# Side-chain replacements in a minibinder for the TubC docking domain

Our target is a bacterial TubC N-terminal docking domain-containing protein: MSAALALKAAREAGLQLQVEGEDLILEAAAPPPAPVLERLRQHKAEVIGLLRREAGTWSTEDWQAFYDERAGIAEHDGGLLRPEAEVQAFESCVAEWRNQHPVGSAANCCLHCGGPDTSAEPLVPFGIEPTGPAWLHHRCWDAWYAGRRDRAVAALAAMGITDGGTSP

We start from this minibinder: SSLKEKVEAEVRRILSEQGYKDSEIVDIEILSVEKEPDGLRGYISIRVRMENGEEIYIDLSFIILPDGNTIILKPKKTSLRMKN

Computed backbone of the complex, before any changes:
Amino acid sequence: MSAALALKAAREAGLQLQVEGEDLILEAAAPPPAPVLERLRQHKAEVIGLLRREAGTWSTEDWQAFYDERAGIAEHDGGLLRPEAEVQAFESCVAEWRNQHPVGSAANCCLHCGGPDTSAEPLVPFGIEPTGPAWLHHRCWDAWYAGRRDRAVAALAAMGITDGGTSP
Amino acid sequence: SSLKEKVEAEVRRILSEQGYKDSEIVDIEILSVEKEPDGLRGYISIRVRMENGEEIYIDLSFIILPDGNTIILKPKKTSLRMKN
């Protein structure tokens, strides 16, 4: 609650907040009260977490509209039959869900298995997004990415967006 | 100098009201001054350095009314980066 209150106070003071890596970027028209900044600093990590969660909070209606838009493009511009267009629309939703829920890690252990960076089995960066890459052994990539897919699929299913197994 | 001193005093007063210490205001620069029918207008760039080393960059505009003593500051932009 203290982090949520710090963020609310910052917004009430006119601050716009962006996350860049592990930094907060703050902009406002007027200089904010110094205590507001101190409170943000004290809760910086939690505020960053809240901001990342908000960026990934499309409504159910937003996701459904995105799906419909992607299916329409694939069908009308891409020339696919509707069932194939819906498969592509679903995959677009999976990709977008992953984009809104980025995961990065420090380069000292594999994000999937927890094992170390070694010359025999080095860590490789996956992703170049502002949150930084996920560091993984090459052999761990498929399993890790499949797990990410499973979370996206479950979230979309809760919103009534499925891979088309029952729709065609 | 009198214009600069008046503008700087008003900047320091406004920032003090917001809780910034006078010692944290490390630079106040008048970027431009133009004479207009309703007074003198200009822009100010301010740098504040907090005790933890974070820097705040503040851009303001100002108007000095024809009486020469009334200064109105208007916000334009404030920015900072809170580093890890």

The structures and binding effects we discuss are all computed, and they would need confirming by experiment.

## K76→M/L80→M

We begin with K76→M/L80→M, and predicted binding holds about level. Binder position 76 only grazes target A29, as lysine or as methionine. Binder M80 does what the leucine did, making a backbone hydrogen bond with target L26 and resting against L26 and L37. Either flexible or branched hydrophobic chain seems to suit this patch. The starting design remains our reference, the best so far, on which each variant is built.

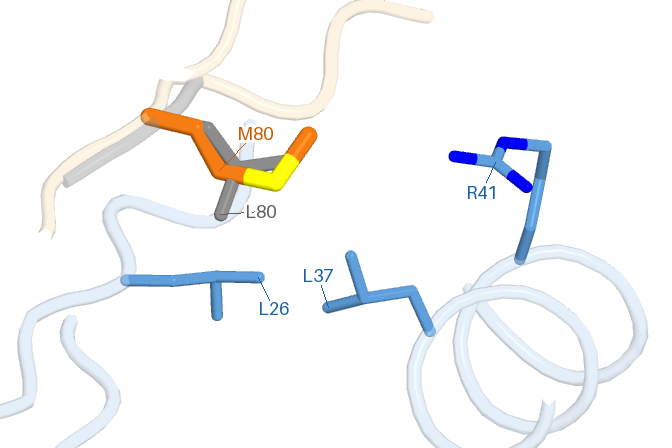
L80→M beside target L26, L37 and R41, with the old side chain gray, the new one orange and target residues blue. Each close-up shows one of several predicted models, with close polar atoms joined by dashes; the text counts only contacts that most of the models share.

## G19→P/E54→K/P75→L/K76→E

Per the model, G19→P/E54→K/P75→L/K76→E probably lowers affinity sharply, and no reliable complex emerges. In the reference, binder E54 forms a salt bridge with target R41, P75 lies against target A29 and A30, and G19 and K76 are peripheral. Lysine at 54 would put like charges together, a plausible cost, but we cannot separate it from the other replacements.

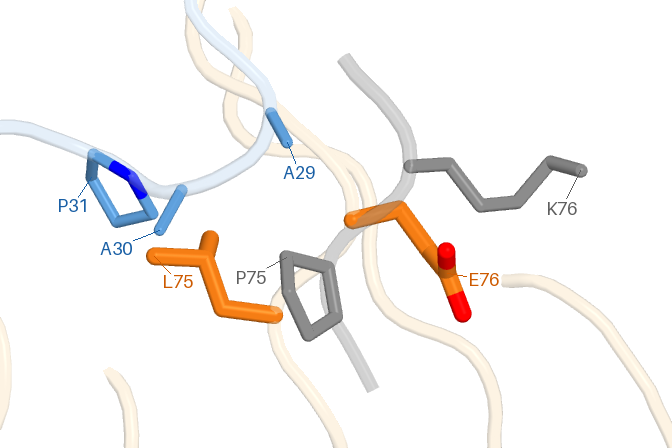
P75→L/K76→E laid onto the reference pose, near target A29, A30 and P31.

## K77→F/S79→V/L80→F/N84→S

Following K77→F/S79→V/L80→F/N84→S, this binder is expected to bind far less tightly. These replacements run along its fourth strand and tail, where K77 and L80 pair with the backbone of target A29 and L26, and N84 hydrogen-bonds to target E22. Phenylalanine might crowd the site at 80, though without a dependable structure that remains a guess.

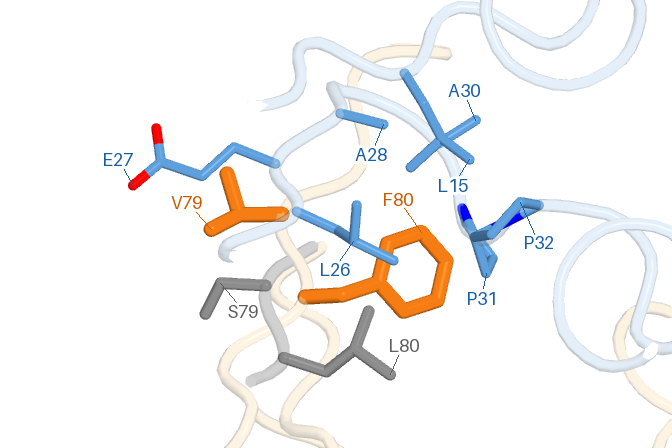
L80→F/S79→V laid onto the reference pose, near target L26, E27 and A28.

## Y20→F/E54→Q/S79→W/K83→H

For Y20→F/E54→Q/S79→W/K83→H, the model reports severely impaired binding and cannot place the binder with confidence. Consider what is removed. Binder Y20 hydrogen-bonds to the backbone of target P32, and phenylalanine lacks the hydroxyl for that. Glutamine at 54 lacks the charge that pairs with target R41. Either loss could matter, as could the added bulk at 79.

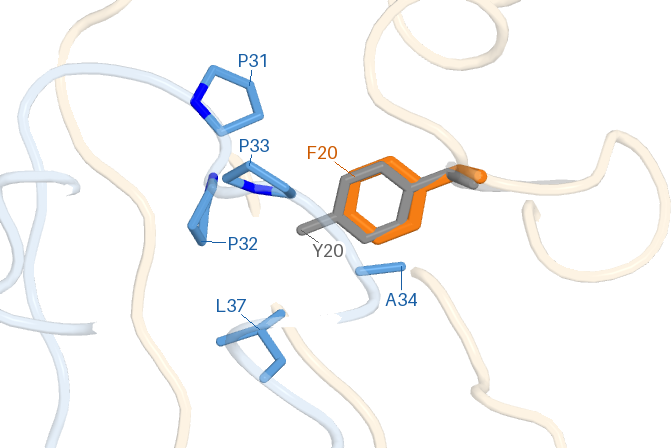
Y20→F beside target P32, A34 and L37.

## S61→E/P75→N/K76→L/T78→I

Now it is S61→E/P75→N/K76→L/T78→I that we examine, and predicted binding worsens greatly, leaving no trustworthy pose. Binder S61 has no stable contact to lose. T78, however, pairs with the backbone of target A28 and leans on P31, while binder P75 covers target A29 and A30. Changing both may disturb how the strand meets this target loop.

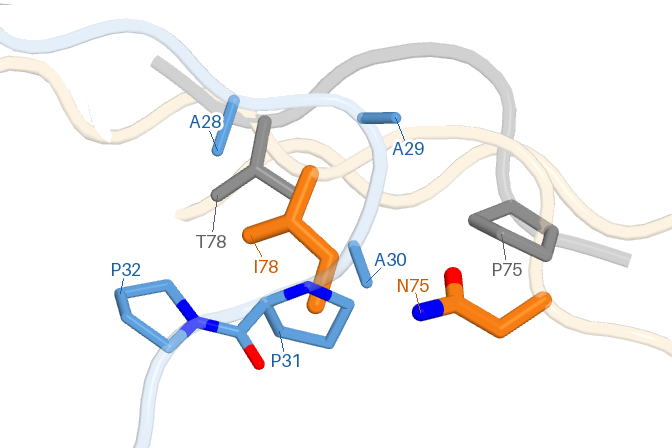
T78→I/P75→N laid onto the reference pose, along target A28 to P32.

## R81→Y/M82→V

According to the model, R81→Y/M82→V probably costs a great deal of affinity. We get no convincing complex, so we reason from the reference. Binder R81 forms salt bridges with target E20 and D23, which tyrosine cannot supply. Binder M82 reaches among target L24, L26, L37, L40 and R41, a pocket that short, branched valine would probably underfill. Either replacement could account for the drop.

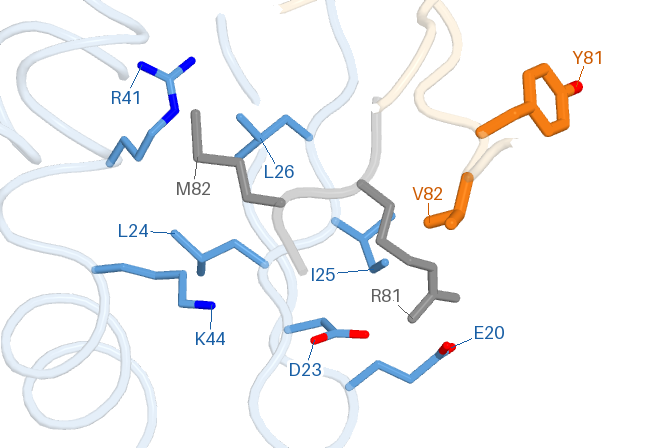
M82→V/R81→Y laid onto the reference pose, near target E20, D23, L24 and R41.

## Y20→V/K77→I/T78→S/L80→V

With Y20→V/K77→I/T78→S/L80→V, we expect a much weaker hold on the target, and the pose becomes uncertain. Notice how the binder's side chains shrink. Y20 loses the ring that covers target P32, A34 and L37, T78 loses a methyl group near target P31, and L80 shortens beside target L26. Together these probably leave the hydrophobic surface poorly covered.

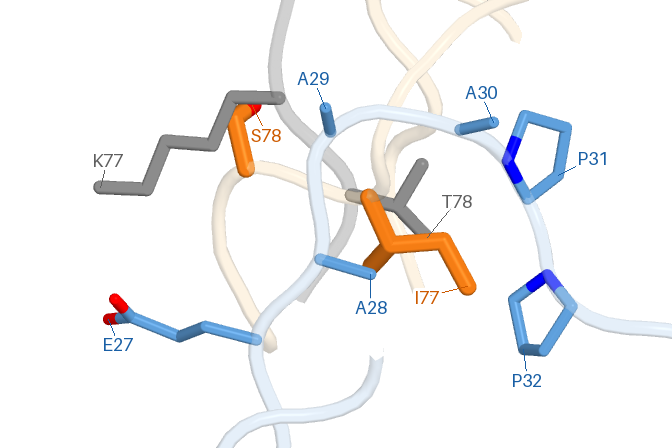
T78→S/K77→I laid onto the reference pose, along target E27 to P32.

## L15→F/S79→M/R81→K/M82→F

The model's verdict on L15→F/S79→M/R81→K/M82→F is heavily impaired binding, with no settled pose. Lysine keeps the charge at binder position 81 but lacks arginine's broad tip for bridging target E20 and D23. Rigid rings may also fit poorly where binder L15 meets target P31 and where M82 enters its pocket. Preserving charge and hydrophobicity is apparently not enough.

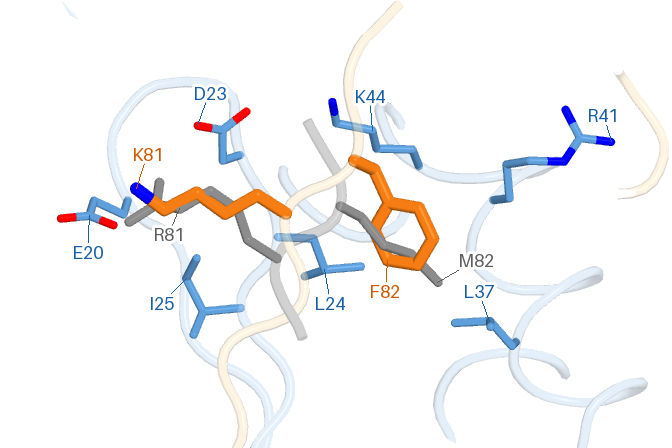
M82→F/R81→K beside target E20, D23, L24 and L37.

## I56→A/K77→R/K83→S/N84→E

We turn to I56→A/K77→R/K83→S/N84→E, where computed binding worsens markedly. Here the binder shifts on the target. Its new R77 forms a salt bridge with target E20 and touches I25, but the backbone bonds from positions 77 and 78 to target A29 and A28 disappear. Binder S83 and E84 also lose steady contact. The new salt bridge seems poor compensation for the lost strand pairing.

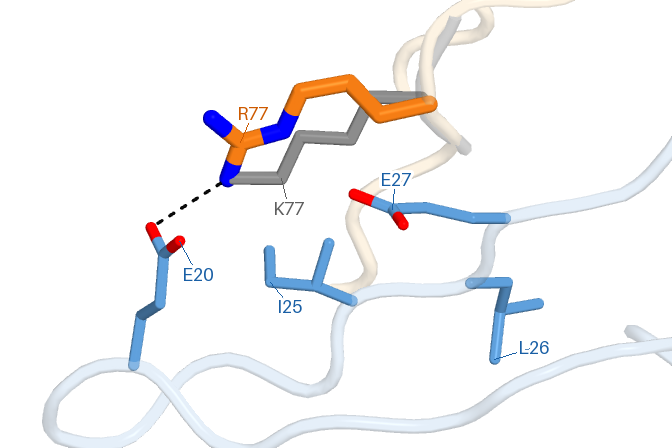
K77→R near target E20 and I25, with the reference binder laid onto the new pose.

## Q18→K/E54→S/K76→I/K83→S

Per the model, Q18→K/E54→S/K76→I/K83→S probably leaves affinity about where it is. Binder S54 gives up the salt bridge to target R41, and S83 no longer rests on target D23. Meanwhile, binder K18 trades contact with target P33 for packing and a hydrogen bond at P31, and binder M50 and I56 settle against target L37. Gains may offset losses, and the R41 bridge appears dispensable in this setting. We keep our reference.

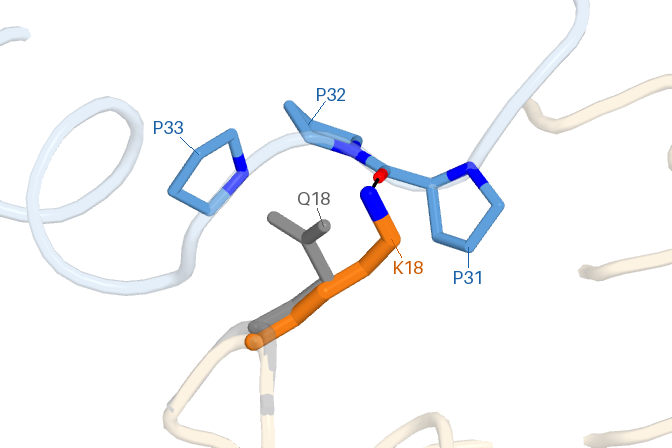
Q18→K beside target P31, P32 and P33.

## Y20→K/K77→M/L80→A/K83→D

After Y20→K/K77→M/L80→A/K83→D, the binder is predicted to bind much less tightly, with no clear placement. Losing the ring at 20 and most of the side chain at 80 would strip packing from target L37. Aspartate at 83 would also face the negative charge of target D23. All are plausible contributors.

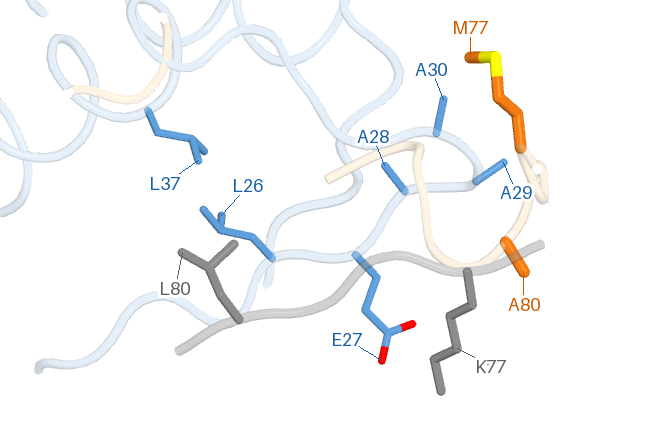
K77→M/L80→A laid onto the reference pose, near target L26, A29 and L37.

## I56→L/L80→M

For I56→L/L80→M, the model returns improved binding. The local contacts hardly explain it: binder L56 still only brushes target L37, and M80 keeps the same partners, target L26 and L37. Nearby, binder T78 gains a hydrogen bond to the backbone of target A29, perhaps because the strand seats differently. We saw L80→M hold level alongside K76→M, which suggests that L56 or the pairing matters. Both replacements go forward in our new reference.

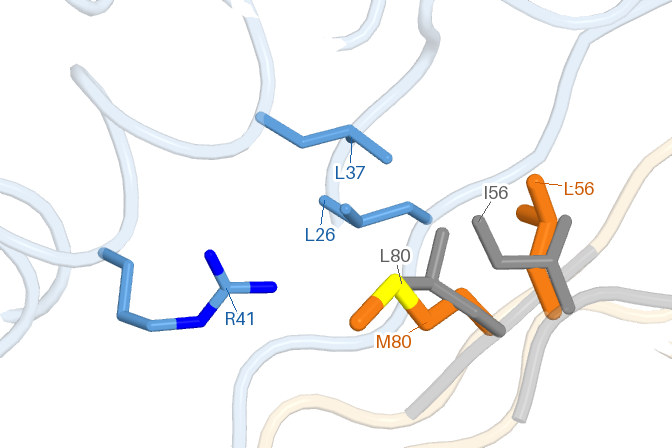
L80→M/I56→L beside target L26, L37 and R41.

## E54→M/K83→R

Next it is E54→M/K83→R that concerns us, and modelled binding worsens. Binder M54 lies against target L37 and R41 but forfeits the salt bridge, while R83 keeps lysine's contacts with target D23 and K44. Binder T78 also loses its recently gained hydrogen bond. The extra packing around target L37 apparently does not repay these losses, so the reference stands.

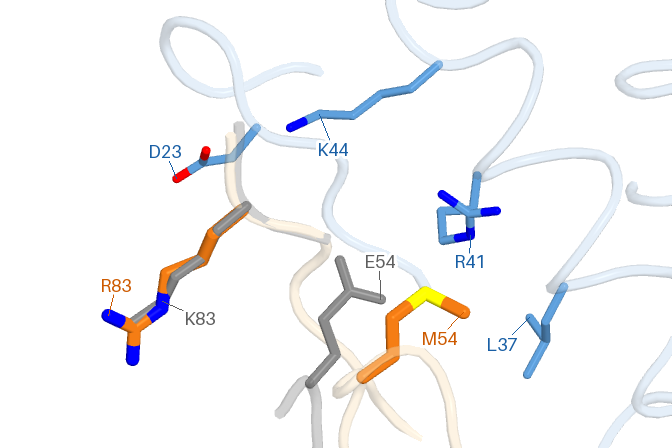
K83→R/E54→M beside target D23, L37, R41 and K44.

## E54→R/K77→D/K83→M/N84→E

By the model's estimate, E54→R/K77→D/K83→M/N84→E probably lowers affinity steeply. No reliable structure results, but the charges suggest a reason. Binder R54 would confront target R41, while the binder's tail turns more negative beside target E22 and D23. Repulsion could arise at either site.

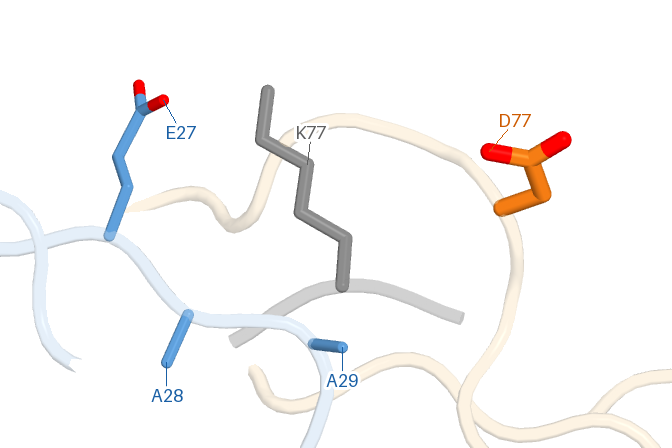
K77→D laid onto the reference pose, near target E27, A28 and A29.

## N52→G/P75→L

Following N52→G/P75→L, predicted binding is far weaker and the pose is unresolved. In our current reference, binder N52 only skims target R41, and P75 sits against target A30. Such modest contacts hardly explain the drop. Adding glycine and removing proline may instead loosen the binder's backbone. P75→L has now appeared in two poorly ranked variants, though never alone.

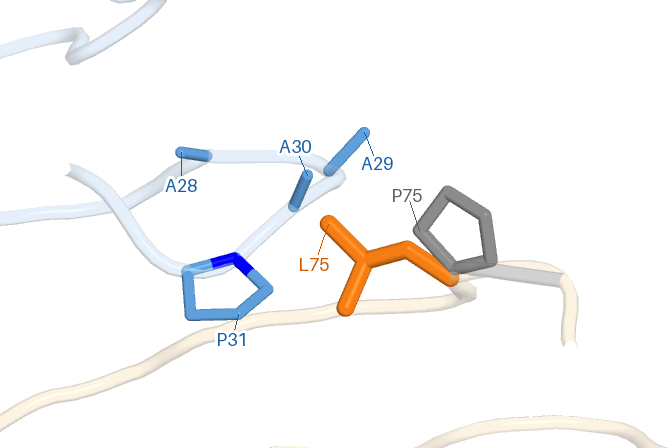
P75→L laid onto the reference pose, along target A28 to P31.

## Q18→R/S45→A/E54→D/K83→R

The model's answer for Q18→R/S45→A/E54→D/K83→R is improved binding. Binder R18 lies against target P31 and hydrogen-bonds to its backbone, while keeping the backbone bond to A34. Binder D54 preserves the salt bridge with target R41, and R83 adds one with target D23. Binder A45 has no steady contact, and N84 lets go.

Recall that K18 made similar contacts without a net gain, and that R83 appeared in a variant that lost ground. We therefore credit the combination, which becomes our reference.

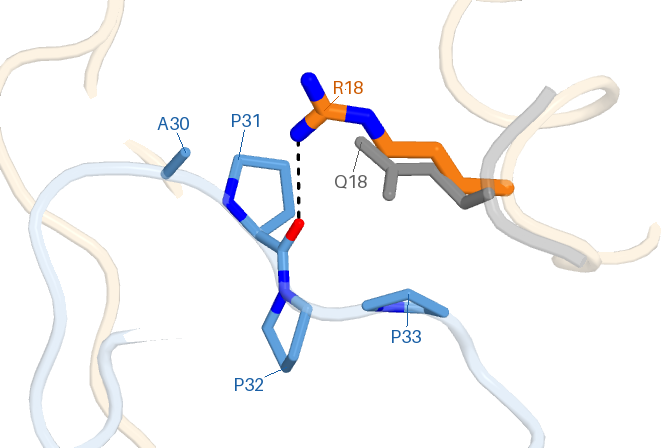
Q18→R beside target A30, P31, P32 and P33.

## R18→Y/G19→I/R81→K/M82→G

We come to R18→Y/G19→I/R81→K/M82→G, and computed binding worsens drastically, with no credible pose. Glycine at binder position 82 would vacate the pocket lined by target L24, L37 and L40. The binder also loses the arginines that engage target P31, E20 and D23. The empty pocket is a likely factor, but this variant does not isolate it.

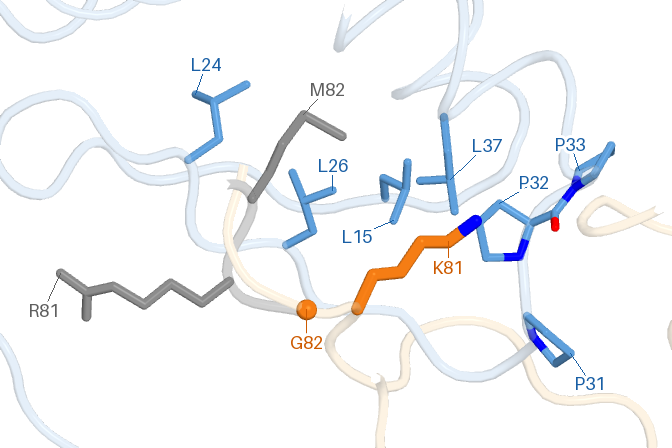
M82→G/R81→K laid onto the reference pose, with target L24, L26 and L37.

## I56→L/L80→M with Q18→R/S45→A/E54→D/K83→R

Our best design overall carries these six replacements. It has a confidently modelled interface and is predicted to bind better than the starting design.

Here is its sequence: SSLKEKVEAEVRRILSERGYKDSEIVDIEILSVEKEPDGLRGYIAIRVRMENGDELYIDLSFIILPDGNTIILKPKKTSMRMRN

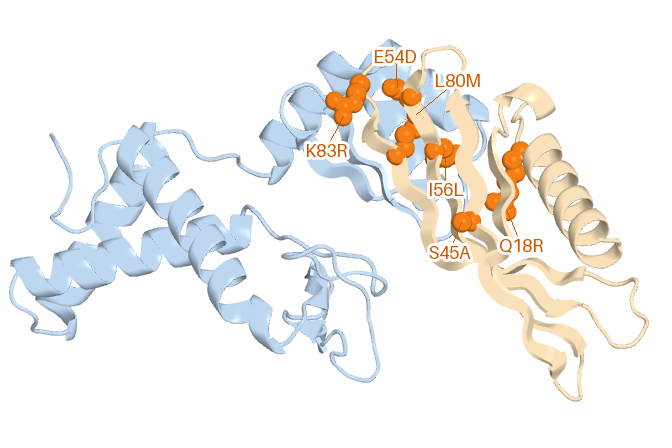
The whole final complex, with the target pale blue, the binder pale orange and side chains that differ from the start as orange spheres.

So what does this target want? The predictions favor a binder strand whose backbone, at positions 77, 78, 80 and 82, pairs with target A29, A28, L26 and L24. Along it, they favor threonine at 78, methionine or leucine at 80, arginine at 81 for target E20 and D23, and methionine at 82 for the leucine-lined pocket. Positions 81 and 82 always change together, so their separate importance remains open.

Around the target's proline-rich loop, the favored binder has tyrosine at 20, proline at 75, hydrophobic L15 and I58, and arginine at 18 reaching the backbone of target P31. At the edges, it pairs aspartate at 54 with target R41 and arginine at 83 with target D23, although serines at both positions are tolerated in one combination.

The predictions disfavor variants that shrink the side chains at 20, 80 or 82, put aromatic rings at 80 or 82, or disrupt the strand pairing. They also disfavor those with a positive charge at 54 or an acidic tail. Each of these warnings comes from grouped replacements, so treat it as a hypothesis to test.